The target is UPF0102 protein E2O74_06780 from a Chloroflexota bacterium.

Target sequence: MTSHLTPRELGTHGERLAEEHLVGLGYRILDRNWRWQKGELDLVAEQGDEVVFVEVKTRRSQTYGPPEESITRAKRDKLIQTAYAYLGSANRQDVHWRIDVVAIDMERDGTVIRLEHIVSAVEGD

Starting minibinder sequence: NYERFAREFREIADVRKRLEEHGFVIDNSFYEKGNHFIYRYRDKKGRKRKATLEELKEILAAQ

Structure prediction before any mutation:
């Protein structure tokens, strides 16, 4: 049995699981942990002709209800800003795109309790 | 462990694709209950159901 994972290790594990989940659904992974001066993207994928930005959230606790699907307004705005930066740097400003959330509940040893995939989790006002 | 989850992800991907060809809709999300992952799905008549991967395989085999 693996000892308790640090928060960083749990996050890295969650990103791996989210990637495998997406690949299993037929998504193609374009980038991982993409960064620019004002933000970062956990996973960038493609489903058909649509670019999909995926925010990966991990939690280690069963004291909460279902995984939080929502993203704060500030985080949403940051993700949108960073998505545009990515599309600009890739010269793909005219593609269809969306932001999904993959929320994963895990025990401290990395055992997966639940995976929730919220398609188009970031909605406009 | 990781290897168990990776195998599960690959198997569910195949079963989902085949069942959807037969009119089922399998939710992308899942949760663990008693050492099994539980998937929510809609059957051919649109009724909401739950199943393990093995139960989904049995359903597919019956198609």
């Amino acid at each position: 049995m693996t000892s308790h994972l640090t928060p960083r290790e749990l996050g890295t594990h969650g990103e791996r699981l989210a990637e495998e989940h997406l690949v299993g659904l037929g998504y193609r992974i374009l980038d991982r942990n993409w960064r620019w001066q004002k933000g970062e993207l956990d996973l960038v994928a493609e489903q058909g002709d649509e670019v999909v930005f995926v925010e990966v959230k991990t939690r280690r606790s069963q004291t909460y209800g279902p995984p939080e699907e929502s993203i704060t307004r500030a985080k949403r705005d940051k993700l949108i800003q960073t998505a545009y930066a990515y599309l600009g740097s890739a010269n793909r400003q005219d593609v269809h795109w969306r932001i999904d959330v993959v929320a994963i509940d895990m025990e401290r040893d990395g055992t997966v309790i639940r995976l929730e995939h919220i398609v188009s989790a970031v909605e406009g006002d | 462990n990781y290897e168990r989850f990776a195998r599960e992800f690959r198997e569910i991907a195949d079963v989902r694709k085949r069942l959807e060809e037969h009119g089922f809709v399998i939710d992308n999300s899942f949760y663990e209950k008693g050492n099994h992952f539980i998937y929510r799905y809609r059957d051919k008549k649109g009724r909401k159901r739950k199943a393990t991967l093995e139960e989904l395989k049995e359903i597919l085999a019956a198609q």

All structures and binding effects here are computational predictions rather than lab measurements.

Which way does affinity move with F to L at binder position 37? Downward, in the prediction. This mutation replaces an aromatic ring in the second strand with a smaller, branched side chain. Neither version can be placed on the target with confidence, so contacts can't explain the drop. The starting design remains the incumbent.

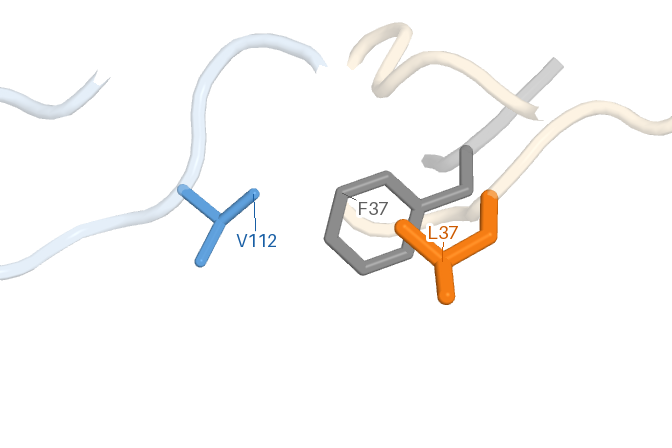
F to L at position 37 with target V112, showing the old side chain in gray, the new one in orange and the target in blue. Throughout, dashed lines are the polar contacts of just the one model drawn; the text counts only contacts that most of the models share.

True or false: the mutant with A to G at position 13 binds less tightly than the incumbent. False; it is predicted to bind more tightly. The binder now has a credible pose, in which G13, in its first helix, just grazes target G24. Losing a methyl group may let the helix settle closer, though so faint a contact proves little. This mutant becomes the incumbent.

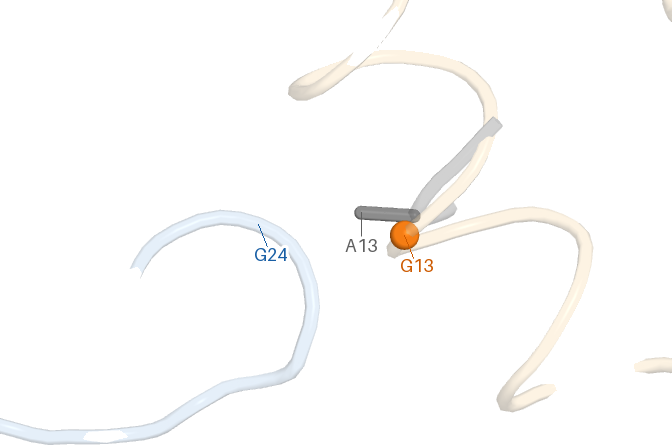
A to G at position 13, shown with target G24.

Does N to D at position 28 enhance binding? No, predicted binding falls. In a binder loop, N28 rests against target L25 and H117 and hydrogen-bonds to H117. D28 loses that bond and trades L25 for V119. The whole binder shifts, making new contacts around target G24 and H117 but losing others, including the hydrogen bond from its S29 to target E116. A neutral amide seems to suit this spot better than an acid.

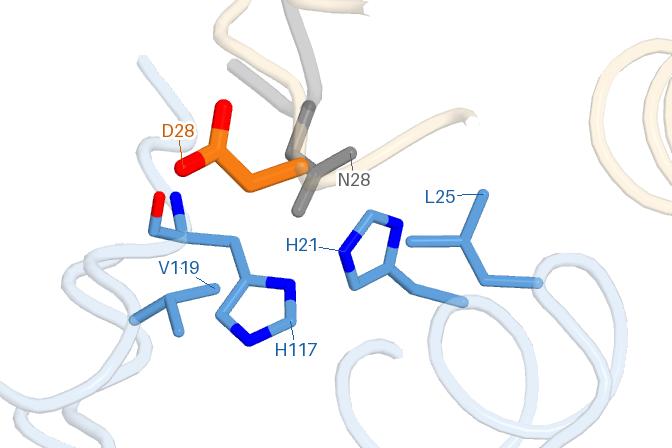
N to D at position 28, shown with target H21, L25, H117 and V119.

Where does Y to D at position 2 send affinity? Down, by the computation. Y2, at the start of the first helix, lies against target H13, R16 and E20 and hydrogen-bonds to E20. D2 forms a salt bridge with target R16, but gives up the ring's broad contact and puts a negative charge near E20. The salt bridge apparently can't cover those costs.

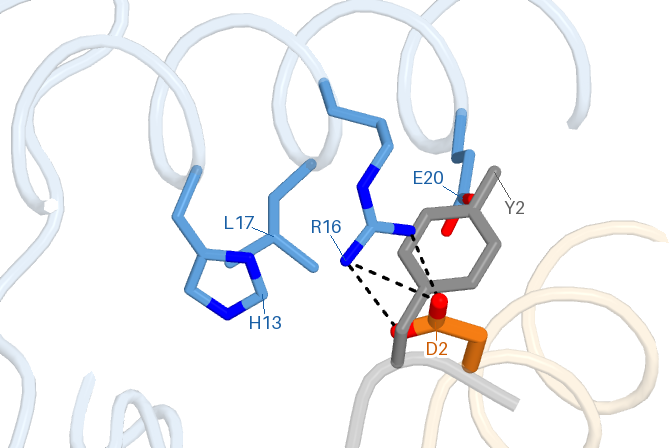
Y to D at position 2, shown with target H13, R16, L17 and E20.

True or false: E to D at position 32 loosens binding. False; predicted binding is roughly equal. E32, in the binder's first strand, touches target I113 and pairs with it through a backbone hydrogen bond. The shorter D32 exchanges this for a salt bridge with target R114, and the pose shifts. Gains and losses seem to cancel, and the incumbent stays.

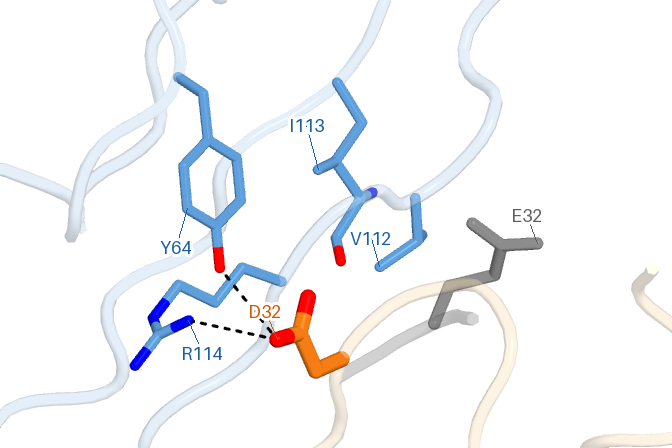
E to D at position 32, shown with target Y64, V112, I113 and R114.

Does S to N at position 29 strengthen binding? No, modelled binding drops sharply. The binder's loop residue S29 nestles against target E116, hydrogen-bonding to it and to the backbone of H117. With N29, the complex has no reliable pose. Asparagine can form hydrogen bonds too, but its larger amide probably can't fit where the small hydroxyl does.

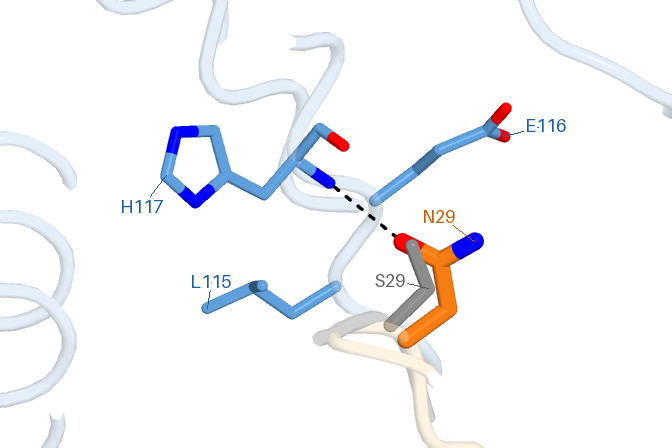
S to N at position 29, shown with target L115, E116 and H117.

Which direction does affinity take with Y to T at position 2? Downward, the prediction says, and the binder's placement becomes uncertain. Threonine retains a hydroxyl, but it is probably too short to reach target E20 while also covering H13 and R16, as tyrosine does.

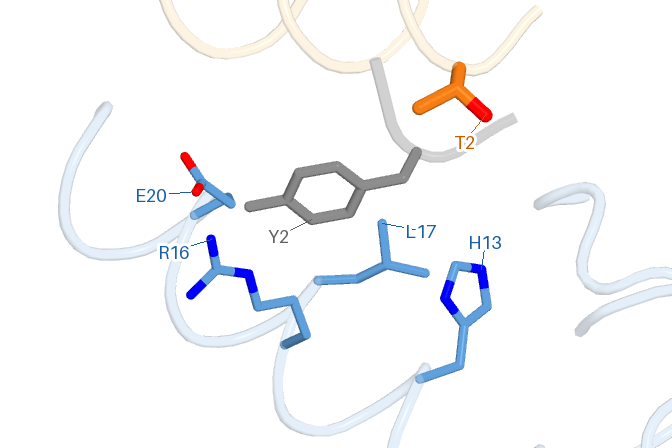
Y to T at position 2, overlaid on the earlier design's pose, with target H13, R16, L17 and E20.

True or false: A to H at position 6 weakens binding. True, it is predicted to bind less tightly. A6 sits on the binder's first helix, directly against target E20, and the histidine mutant finds no convincing pose. A space that suits a methyl group may be too cramped for a ring.

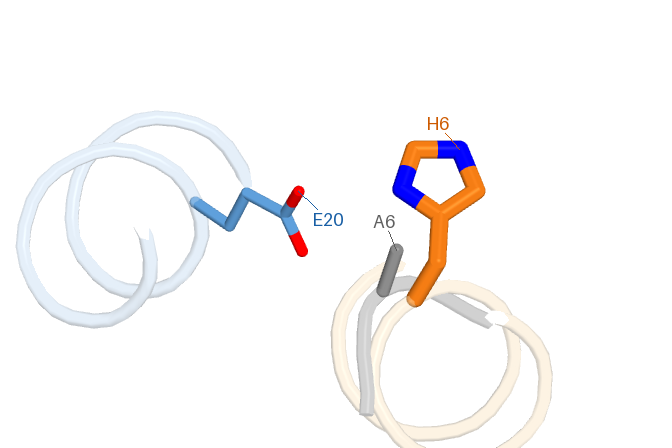
A to H at position 6, shown with target E20.

Does S to R at position 29 improve binding? No, computed binding is far weaker. Arginine might look like a natural partner for target E116, yet no dependable pose emerges. As with asparagine, the likely problem is that a larger side chain can't reproduce serine's close hydrogen bonds to E116 and the H117 backbone.

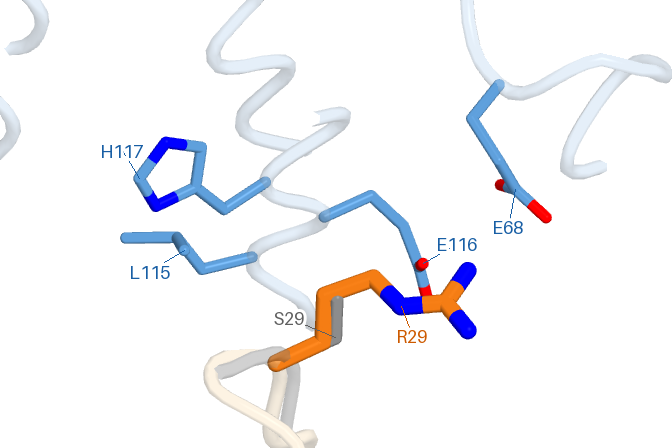
S to R at position 29, overlaid on the earlier design's pose, with target E68, L115, E116 and H117.

How does affinity respond to F to W at position 30? It falls steeply in the prediction. F30, in the binder's first strand, leans on target L115 and joins it through a backbone hydrogen bond. With W30, the binding arrangement is no longer clear. The bulkier ring may hold the strands too far apart to pair.

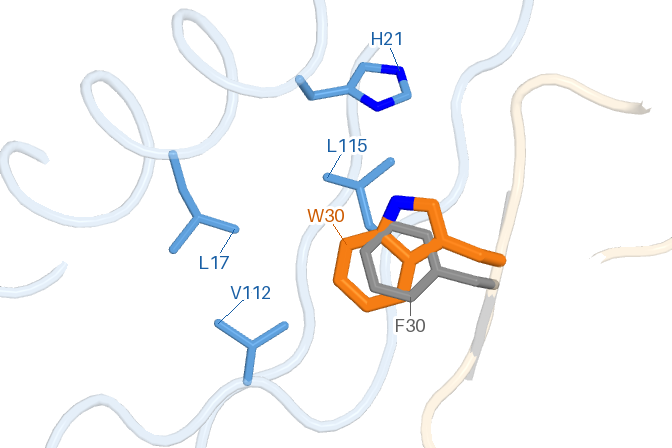
F to W at position 30, shown with target L17, H21, V112 and L115.

True or false: F to P at position 30 makes binding less tight. True, and by a wide predicted margin, again without a trustworthy pose. Proline lacks a backbone NH and fits poorly into strands, so it probably disrupts the pairing with target L115 as well as removing the ring that touches it.

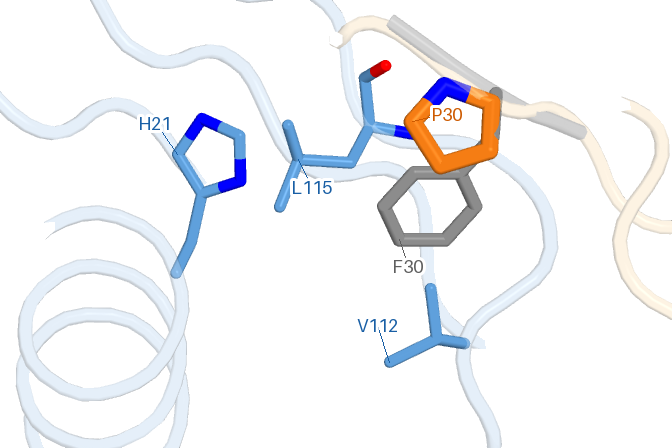
F to P at position 30, overlaid on the earlier design's pose, with target H21, V112 and L115.

Does E to M at position 32 enhance binding? Yes, predicted binding improves greatly. M32 keeps both the backbone hydrogen bond and the contact with target I113. A nonpolar side chain is plausibly a better neighbor for isoleucine than either acid tried here. Elsewhere, binder R10 gains a salt bridge with target E20, while binder N28 loses its hydrogen bond to H117. This mutant, which also carries G13, is the new incumbent.

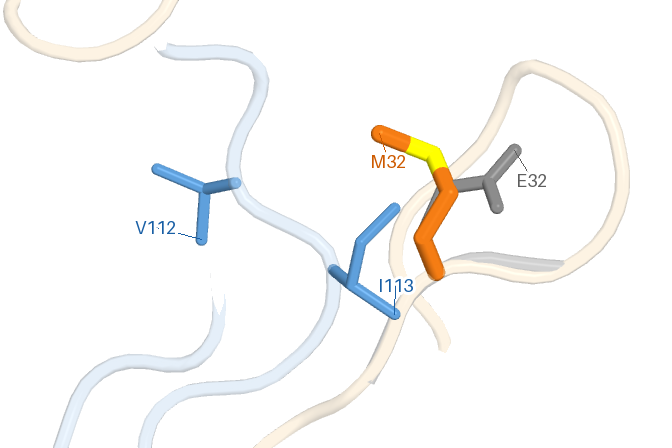
E to M at position 32, shown with target V112 and I113.

Which way does F to L at position 5 move affinity? Far downward, as modelled. From the binder's first helix, F5 reaches target T111 and V112, whereas L5 touches L17 instead. Binder Y2 also loses target H13, binder F9 loses L115, and the R10 salt bridge disappears. The phenyl ring may help seat the whole helix.

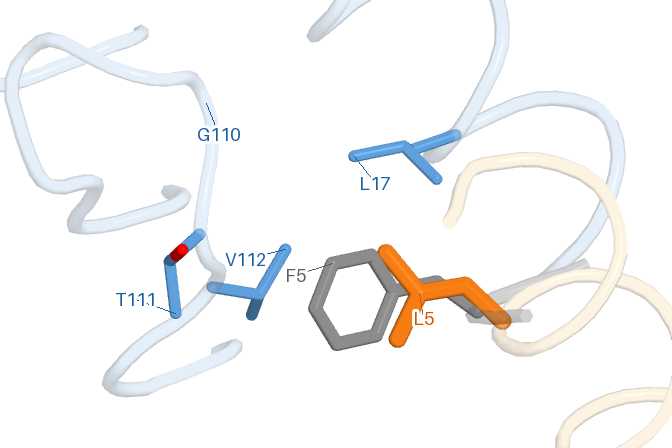
F to L at position 5, shown with target L17, G110, T111 and V112.

True or false: the mutant with Y to E at position 2 binds less tightly. True, much less tightly by prediction. E2 still touches target H13 and R16 and forms a salt bridge with the latter, but it loses tyrosine's contact with L17 and its hold on E20. All the replacements tried here suggest that the ring and its far-reaching hydroxyl are hard to substitute.

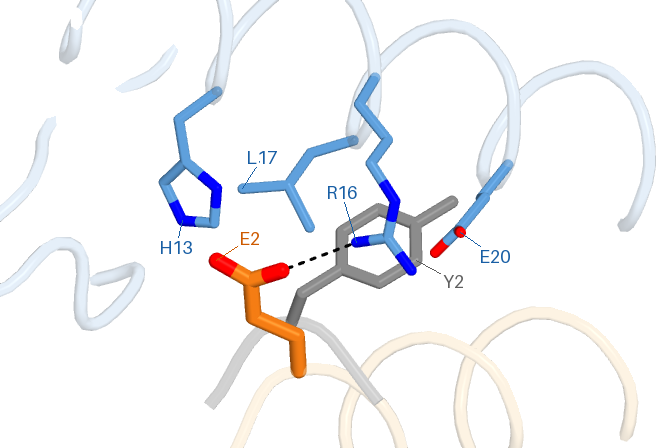
Y to E at position 2, shown with target H13, R16, L17 and E20.

Does R to V at binder position 16 boost binding? No, it lowers computed binding. Both side chains touch target L25 from the first helix, so the contacts don't explain the loss. Valine's poorer fit to helices is one possible cause.

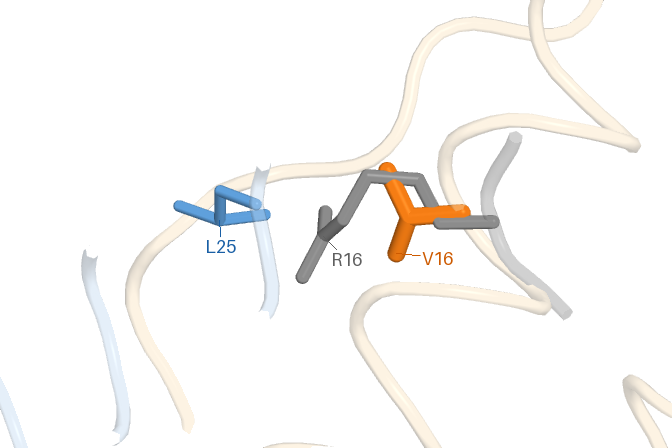
R to V at binder position 16, shown with target L25.

What happens to affinity with F to M at position 9? It rises in the prediction. F9, in the first helix, contacts target L17, E20, H21 and L115, while M9 keeps only E20 and H21. Binder F5 now settles against L17 and E20, letting go of T111, and the R10 salt bridge is lost. Flexible methionine may be making room for its neighbor's ring. This mutant takes over as the incumbent.

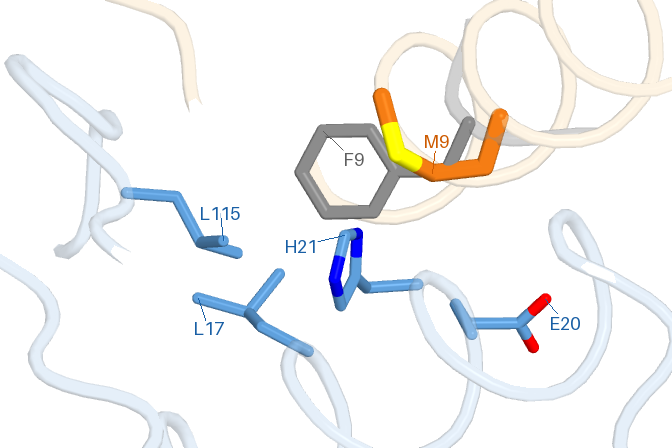
F to M at position 9, shown with target L17, E20, H21 and L115.

True or false: F to H at position 5 weakens binding. True; the predicted loss is large. H5 still touches target V112 and adds a hydrogen bond to its backbone, but it abandons L17 and E20. Binder Y2 also slips off E20, although R10 regains its salt bridge there. Together with the leucine result, this suggests the position needs a ring that is both large and nonpolar.

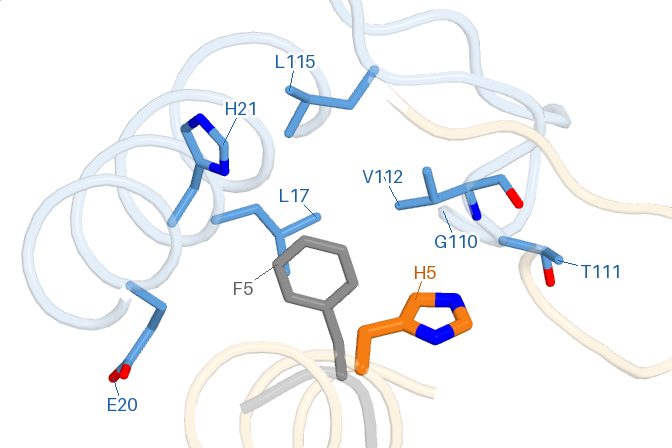
F to H at position 5, shown with target L17, E20, H21, G110, T111, V112 and L115.

The best design combines A to G at position 13, E to M at position 32 and F to M at position 9. It has a confidently modelled interface and is predicted to bind far better than the start.

Final sequence: NYERFAREMREIGDVRKRLEEHGFVIDNSFYMKGNHFIYRYRDKKGRKRKATLEELKEILAAQ

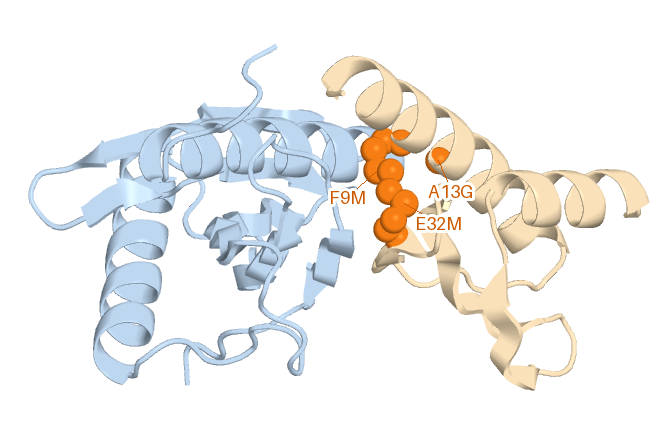
The final complex, with the target in pale blue, the binder in pale orange and the side chains that differ from the start as orange spheres.

So what does this target want? The predictions favor a binder that lays a helix against the target's helical surface from H13 to L25 and pairs a strand with the target's I113 to L115. On the binder's helix, they favor tyrosine at position 2 to hydrogen-bond with target E20, phenylalanine at 5 against L17 and V112, and flexible methionine at 9. Small residues suit positions 6 and 13, and arginine does better than valine at 16.

In the binder's loop and strands, the predictions favor neutral asparagine at 28, compact serine at 29 beside target E116 and H117, phenylalanine at 30 against L115, and nonpolar methionine at 32 against I113. Phenylalanine is also preferred to leucine at 37, which touches target V112 in the final model. Binder Y31 rests on target R114 but was never varied.

The predictions argue against extra bulk at 6, 29 and 30, proline at 30, and acids at 2 and 28. They also warn against trading a well-seated ring at 2 or 5 for a new salt bridge or hydrogen bond.